Engineer: The target is a putative pyridoxine/pyridoxamine 5'-phosphate oxidase from Actinomycetota.

Target sequence: MRPVTPRNLRRLLDTPVFGIVATIQPDGTPQQSVVWIGRDGDDVLFYLAAGSRKEKNLRRDPRVSVLVNPVDAPYTYAVIQGTATFEPDRALALRDELTAKYVGISHAEHIARTPEAAYAGEVTAVRVTPNRILGRL

Starting minibinder: MIRVSDTEDGFTVDVTAERDPANPRLVTMTAVVFYRGEEFRAELEAMIPPGDPAAEERLILQLAIGFGLLALKLFRDERAARS

Here is the predicted structure of the unmutated complex.
């Protein structure tokens, strides 16, 4: 196993790896959940349901940790710690991009085939600007 | 049920993952991190997208391991901040 480098991290983030996000609850404890992962340069992107616990936590305290690990070597991993900012205007485009990445079809076709996958309400997008990267890949 | 164990710098994490009997696509995970008599407990719920059974099990394992590793790192960081 090797230290995390920009190259090996970008390589992992560009696969349809599921990410685990930790946000800070009002009592200071972490809340973890699963997201699809996008990348823009060194930044990590994900989208979430408007009104979700993740959104509420990040608007109150933008500190965020994202873990990614490959399915074929899950004990190798990277943790991206950083600051969340919201990009609501990007949300639908990000959802389309990630649906193609993870499912392999358009978002419209995905919902036509699997109506239960549709979010009831709006989505918003989050950009994580990294300030610390841990792990080994 | 999946059980995952790991150790880093004297920190140990145990993760259990179990499908909900009423909704087998819902997986509940519990992580317990140990260090020198201290315990930190975390939980994760995940809805597993439909796939063949082997793909689903691989994803559950990947998530369980990732969840446990992140829980361990968060507890370790919290302890370091307490001096």
């Amino acid at each position: 196993m090797r230290p995390v480098t920009p190259r090996n991290l970008r390589r992992l983030l560009d696969t349809p790896v599921f990410g685990i996000v930790a946000t800070i609850q009002p009592d200071g404890t972490p809340q973890q959940s699963v997201v699809w992962i996008g990348r823009d340069g060194d930044d990590v992107l994900f989208y979430l349901a408007a009104g979700s616990r993740k959104e509420k936590n990040l608007r109150r305290d933008p500190r965020v940790s994202v873990l990614v690990n490959p399915v074929d070597a899950p004990y190798t991993y990277a943790v991206i710690q950083g600051t969340a900012t919201f990009e609501p205007d990007r949300a639908l485009a990000l959802r389309d991009e990630l649906t193609a990445k993870y499912v392999g079809i358009s978002h419209a076709e995905h919902i036509a085939r699997t109506p239960e996958a549709a979010y009831a309400g709006e989505v918003t997008a989050v950009r994580v600007t990294p300030n610390r990267i841990l792990g080994r890949l | 049920m999946i059980r995952v164990s790991d150790t880093e710098d004297g920190f140990t994490v145990d993760v259990t993952a179990e499908r909900d009997p009423a909704n087998p696509r819902l997986v509940t995970m519990t992580a317990v991190v140990f260090y020198r008599g201290e315990e930190f407990r975390a939980e994760l719920e995940a809805m597993i997208p439909p796939g063949d059974p082997a793909a689903e099990e691989r994803l559950i394992l990947q998530l369980a391991i990732g969840f446990g590793l992140l829980a361990l790192k968060l507890f370790r960081d919290e302890r370091a901040a307490r001096s």

Analyst: All the structures and binding effects discussed here are computed predictions rather than measurements.

Engineer: What does S5->W do in the binder's first strand?

Analyst: S5 has no consistent contact with the target. Predicted affinity decreases sharply, and the mutant cannot be placed reliably. No lost contact explains this, though the bulky tryptophan may disturb the binder's own packing. The starting design remains the parent.

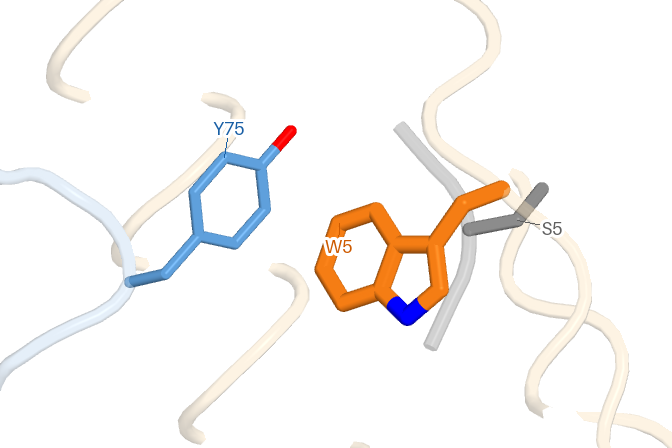
S5->W is shown with target Y75, with the old side chain in gray, the new one in orange and the target in blue. The close-ups each come from a single predicted structure, whose polar contacts are dashed; the text goes by what most predictions agree on, which may be fewer bonds.

Engineer: And Q62->S, in the binder's helix?

Analyst: Q62 hydrogen-bonds to target N69 through both backbone and side chain, and lies against target N69, V71 and P74. The mutation is predicted to be beneficial, so this mutant becomes the parent. Serine keeps the backbone bond and the V71 and P74 contacts, while binder L63 now reaches target F18. The glutamine's side-chain bonds appear dispensable, and a smaller residue may let the helix settle better.

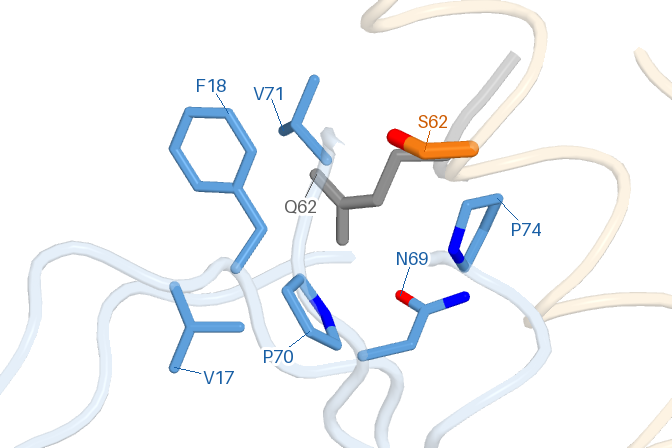
Q62->S is shown with target F18, N69, V71 and P74.

Engineer: What about K73->Y, farther along the helix?

Analyst: K73 rests on target L134, near the like charge of target R132. The change is predicted to be neutral, and the parent keeps lysine. Tyrosine retains the L134 contact and both touches and hydrogen-bonds to target Y77. Those additions and the removal of the charge bring no net gain, perhaps because accommodating the ring has its own cost.

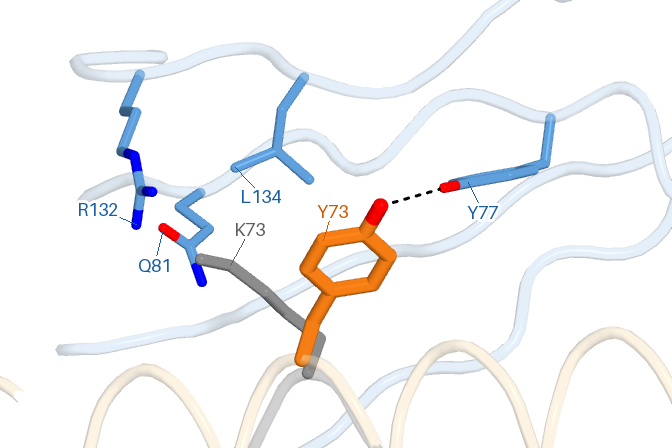
K73->Y is shown with target Y77, R132 and L134.

Engineer: How does L44->Q fare in the binder's fourth strand?

Analyst: L44 lies across target Q32, S33 and V34. This mutant is inferior by the score and is set aside. Glutamine touches only Q32, hydrogen-bonding to its backbone, and the binder shifts. New contacts form with target Q31 and V34, but binder F40 leaves target P30, and binder S62 loses target N69 and V71. Leucine's nonpolar fit probably helps hold the whole interface in register.

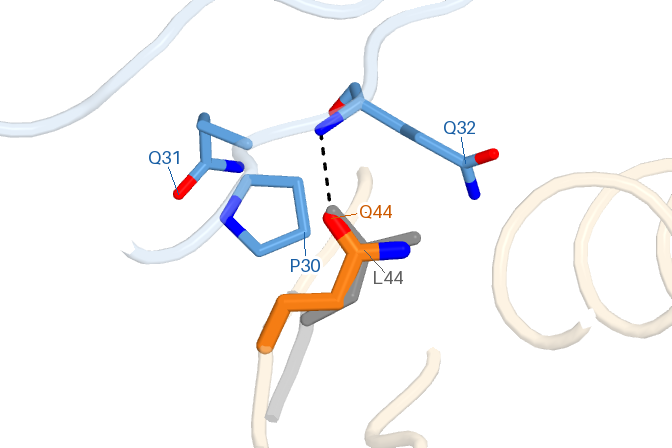
L44->Q is shown with target P30, Q31 and Q32, with the old binder overlaid on the new pose.

Engineer: What happens with G66->I in the helix?

Analyst: G66 only grazes target I20, L67 and N69. Isoleucine is predicted to be strongly deleterious, and no dependable binding arrangement emerges. The helix probably passes too close to the target here to fit a branched side chain.

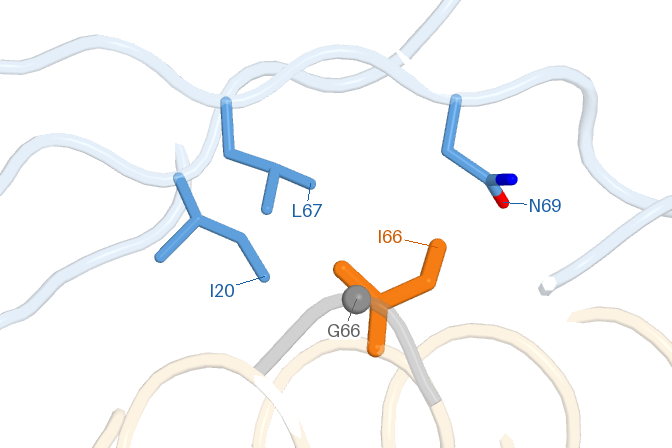
G66->I is shown with target I20, L67 and N69.

Engineer: And next door, I65->Y?

Analyst: Binder I65 sits against P74 and Y75 in a target loop. The mutant is far inferior by the score, with its position on the target uncertain. A long aromatic side chain may be too large for a site that suits isoleucine.

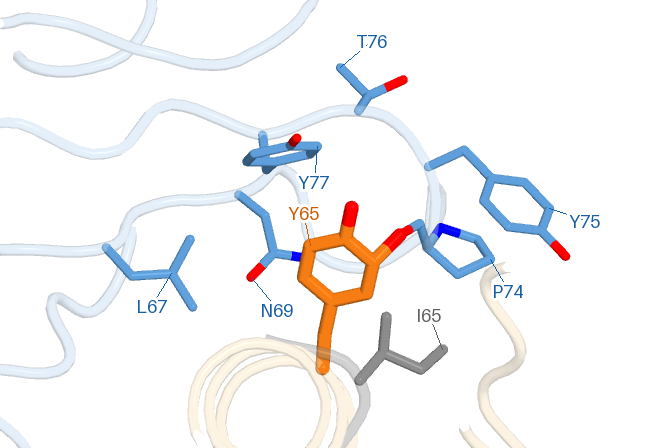
I65->Y is shown with target N69, P74, Y75 and Y77.

Engineer: What does G66->N give?

Analyst: It replaces the same glycine that skims target I20, L67 and N69. Predicted affinity decreases steeply, and the complex is poorly defined. Since a polar and a nonpolar replacement fare alike, lack of room is the likeliest explanation.

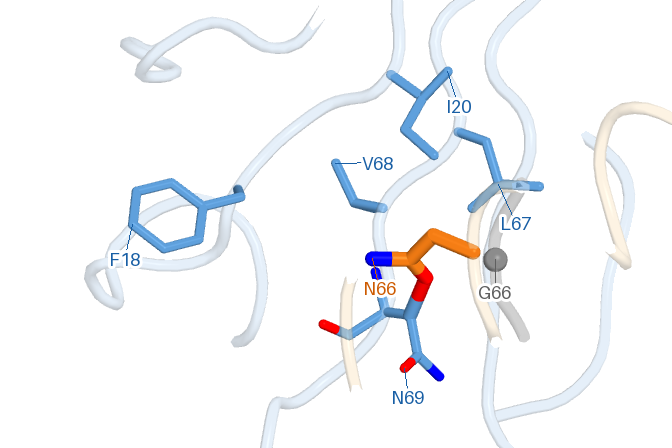
G66->N is shown with target F18, I20, L67 and N69.

Engineer: How about I65->Q?

Analyst: This puts a flexible, polar side chain where isoleucine meets target P74 and Y75. It is predicted to be highly deleterious, leaving no trustworthy model of the contacts. An amide is probably a poor substitute for hydrocarbon against those two rings.

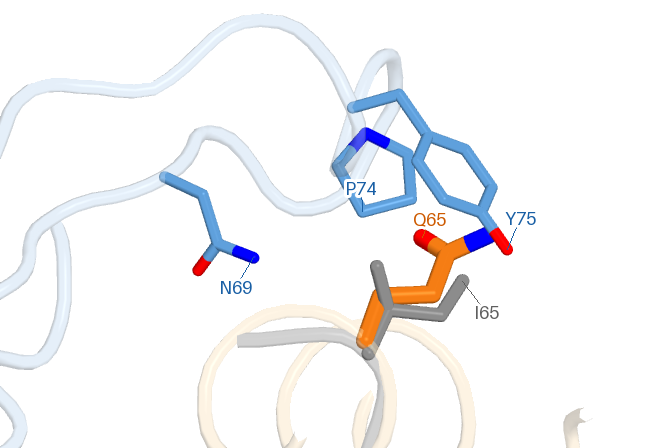
I65->Q is shown with target N69, P74 and Y75, with the mutant overlaid on the parent's pose.

Engineer: And I65->T?

Analyst: Threonine branches like the isoleucine touching target P74 and Y75, but is smaller and carries a hydroxyl. Predicted affinity decreases greatly, and the binder has no settled placement. Together, the three replacements suggest that this position needs both isoleucine's size and its nonpolar character. The parent still carries only Q62->S.

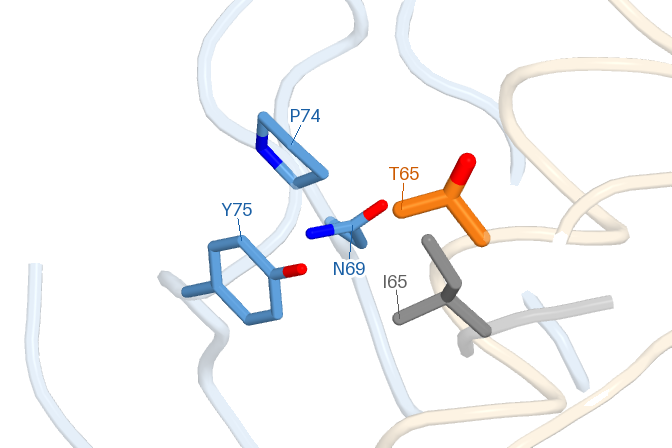
I65->T is shown with target N69, P74 and Y75.

Engineer: What comes of D6->F in the first strand?

Analyst: Binder D6 lies against target Y75. The mutant is superior by the score and becomes the parent. Phenylalanine touches the same tyrosine, plausibly giving it a better partner than a carboxylate, which is costly to shield from water. Binder E8 also gains a salt bridge to target R136, which may contribute, while binder L63 loses its contact with target F18.

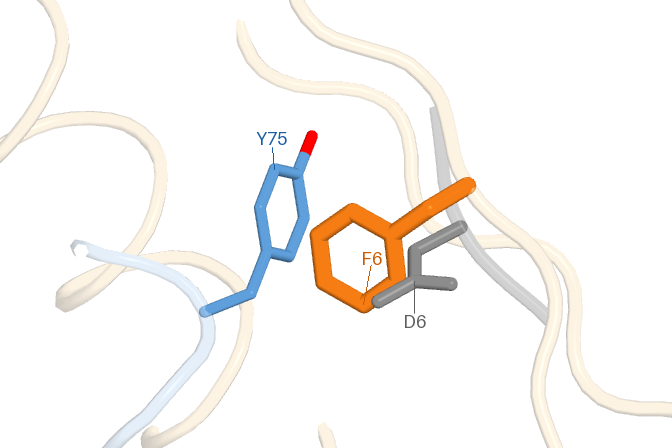
D6->F is shown with target Y75.

Engineer: What about L59->H, early in the helix?

Analyst: L59 leans on target F18. Histidine is predicted to be strongly deleterious, and the mutant finds no convincing position on the target. Its polar ring probably makes a poor cover for this hydrophobic spot.

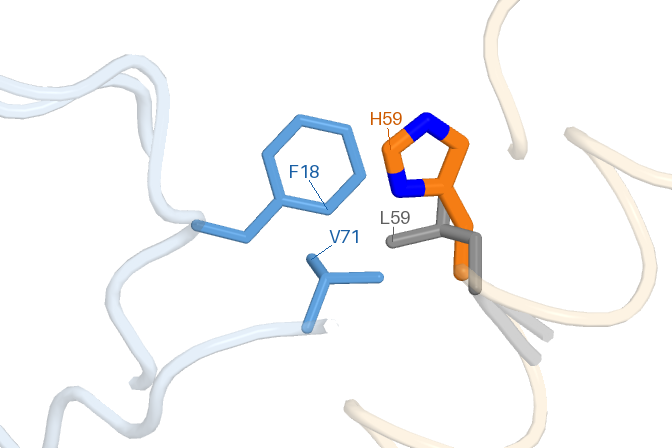
L59->H is shown with target F18 and V71.

Engineer: How does L69->R compare with the parent?

Analyst: Binder L69 nestles against target Y75 and Y77. The mutant is much inferior by the score, and its contacts cannot be assigned with confidence. Arginine can pair with aromatic rings, but here the cost of burying a charge likely outweighs any such benefit.

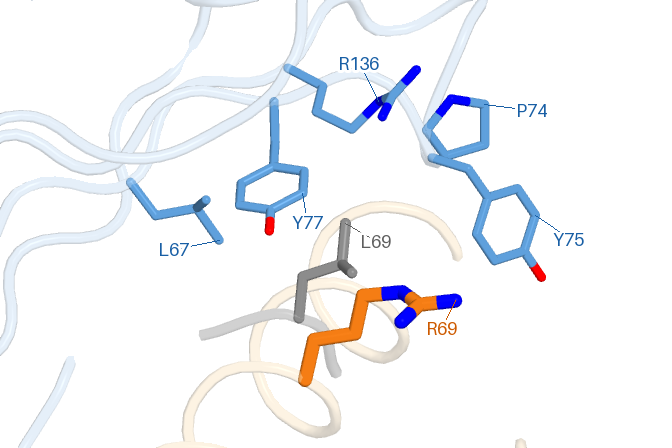
L69->R is shown with target L67, Y75, Y77 and R136.

Engineer: And L44->F, back in the fourth strand?

Analyst: The parent's leucine spans target Q32, S33 and V34. Predicted affinity decreases by a wide margin. Phenylalanine keeps Q32 and S33 but misses V34, and binder A46 loses its V34 contact too. The rigid ring may prop the strand away from the target. Taken with the glutamine mutant, this suggests that leucine's shape matters as well as its hydrophobicity.

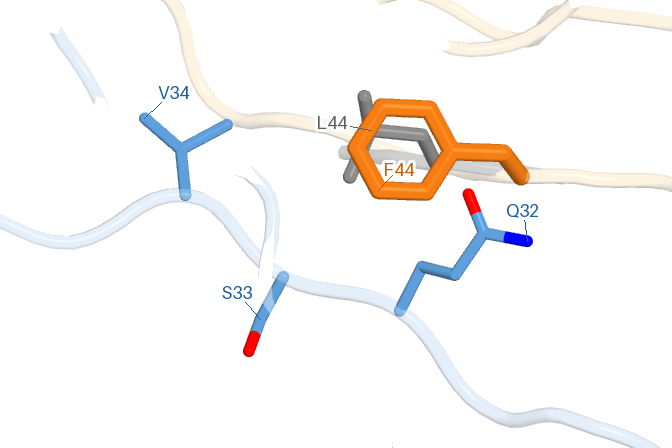
L44->F is shown with target Q32, S33 and V34.

Engineer: What does K73->Q do?

Analyst: The binder's lysine still touches target L134, close to the positive charge of target R132. Predicted affinity increases, and the mutation joins Q62->S and D6->F in the parent. Glutamine keeps the L134 contact and adds no new ones, so relief of repulsion is a plausible reason. Tyrosine also removes the charge, yet is neutral in an earlier parent, so a slim, flexible side chain may be needed too.

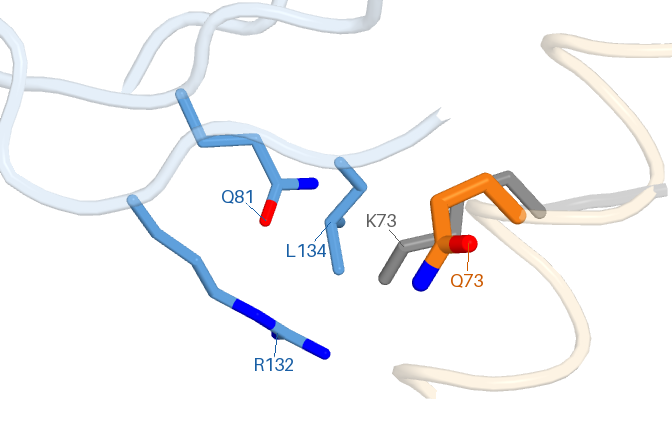
K73->Q is shown with target Q81, R132 and L134.

Engineer: What is the effect of L70->R in the helix?

Analyst: L70 covers I20 and L67 on the target's strands. The change is predicted to be severely deleterious. Arginine keeps L67 and hydrogen-bonds to the backbones of target I20 and S65, as well as to the S65 side chain. However, binder F40 loses target P30, binder L74 loses target A22, and binder E43 loses its backbone bond to target Q32. The new bonds probably cannot repay the cost of burying a charge and loosening the surrounding interface.

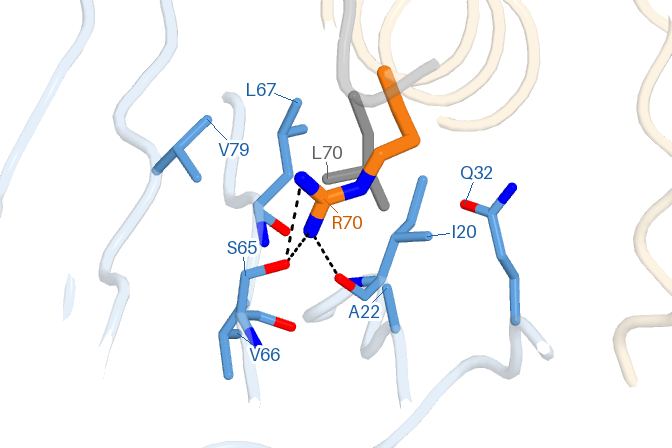
L70->R is shown with target I20, A22, Q32, S65 and L67.

Engineer: And L59->F?

Analyst: This replaces the binder leucine resting on target F18. Predicted affinity is essentially unchanged, so leucine stays. Phenylalanine makes the same F18 contact. A ring evidently can fit here, which suggests that histidine's problem is polarity.

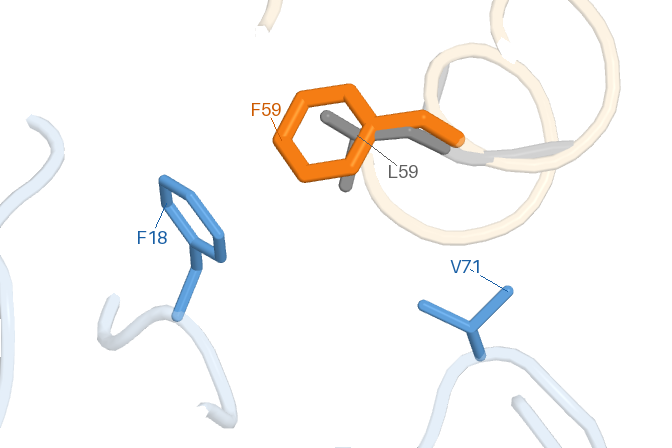
L59->F is shown with target F18 and V71.

Engineer: Which design ranks highest overall?

Analyst: The one carrying D6->F, Q62->S and K73->Q. It is far superior to the start by the score, and its interface is predicted with confidence.

Its sequence is: MIRVSFTEDGFTVDVTAERDPANPRLVTMTAVVFYRGEEFRAELEAMIPPGDPAAEERLILSLAIGFGLLALQLFRDERAARS

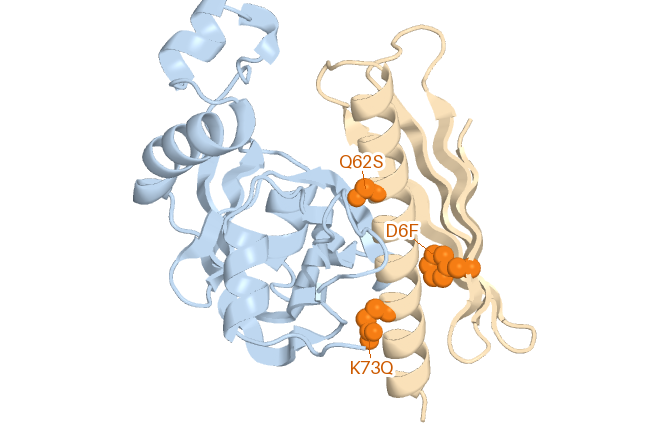
The whole final complex is shown with the target in pale blue, the binder in pale orange and the side chains that differ from the start as orange spheres.

Engineer: So what does this target want from a binder?

Analyst: The predictions favor a closely fitted, nonpolar helix face. On the binder, that means leucine or phenylalanine at 59 for target F18, isoleucine at 65 for target P74 and Y75, leucine at 69 for target Y75 and Y77, and leucine at 70 for target I20 and L67. Glycine at 66 appears to let the helix lie close. Beside it, the binder's strands do best with leucine at 44 across target Q32 to V34, and phenylalanine at 6 against target Y75.

Around that core, the favored residues are polar: a small serine at binder 62 that preserves the backbone bond to target N69, and an uncharged glutamine at 73 by target L134. Binder E8 and D77 form modelled salt bridges with target R136 and R132, respectively, though no mutant tests them directly.

The predictions argue against adding a side chain at binder 66, putting polar or charged residues in the core, placing aromatic bulk at 5, 44 or 65, and leaving a positive charge beside target R132. Extra hydrogen bonds are not expected to help when they come at the expense of the nonpolar fit.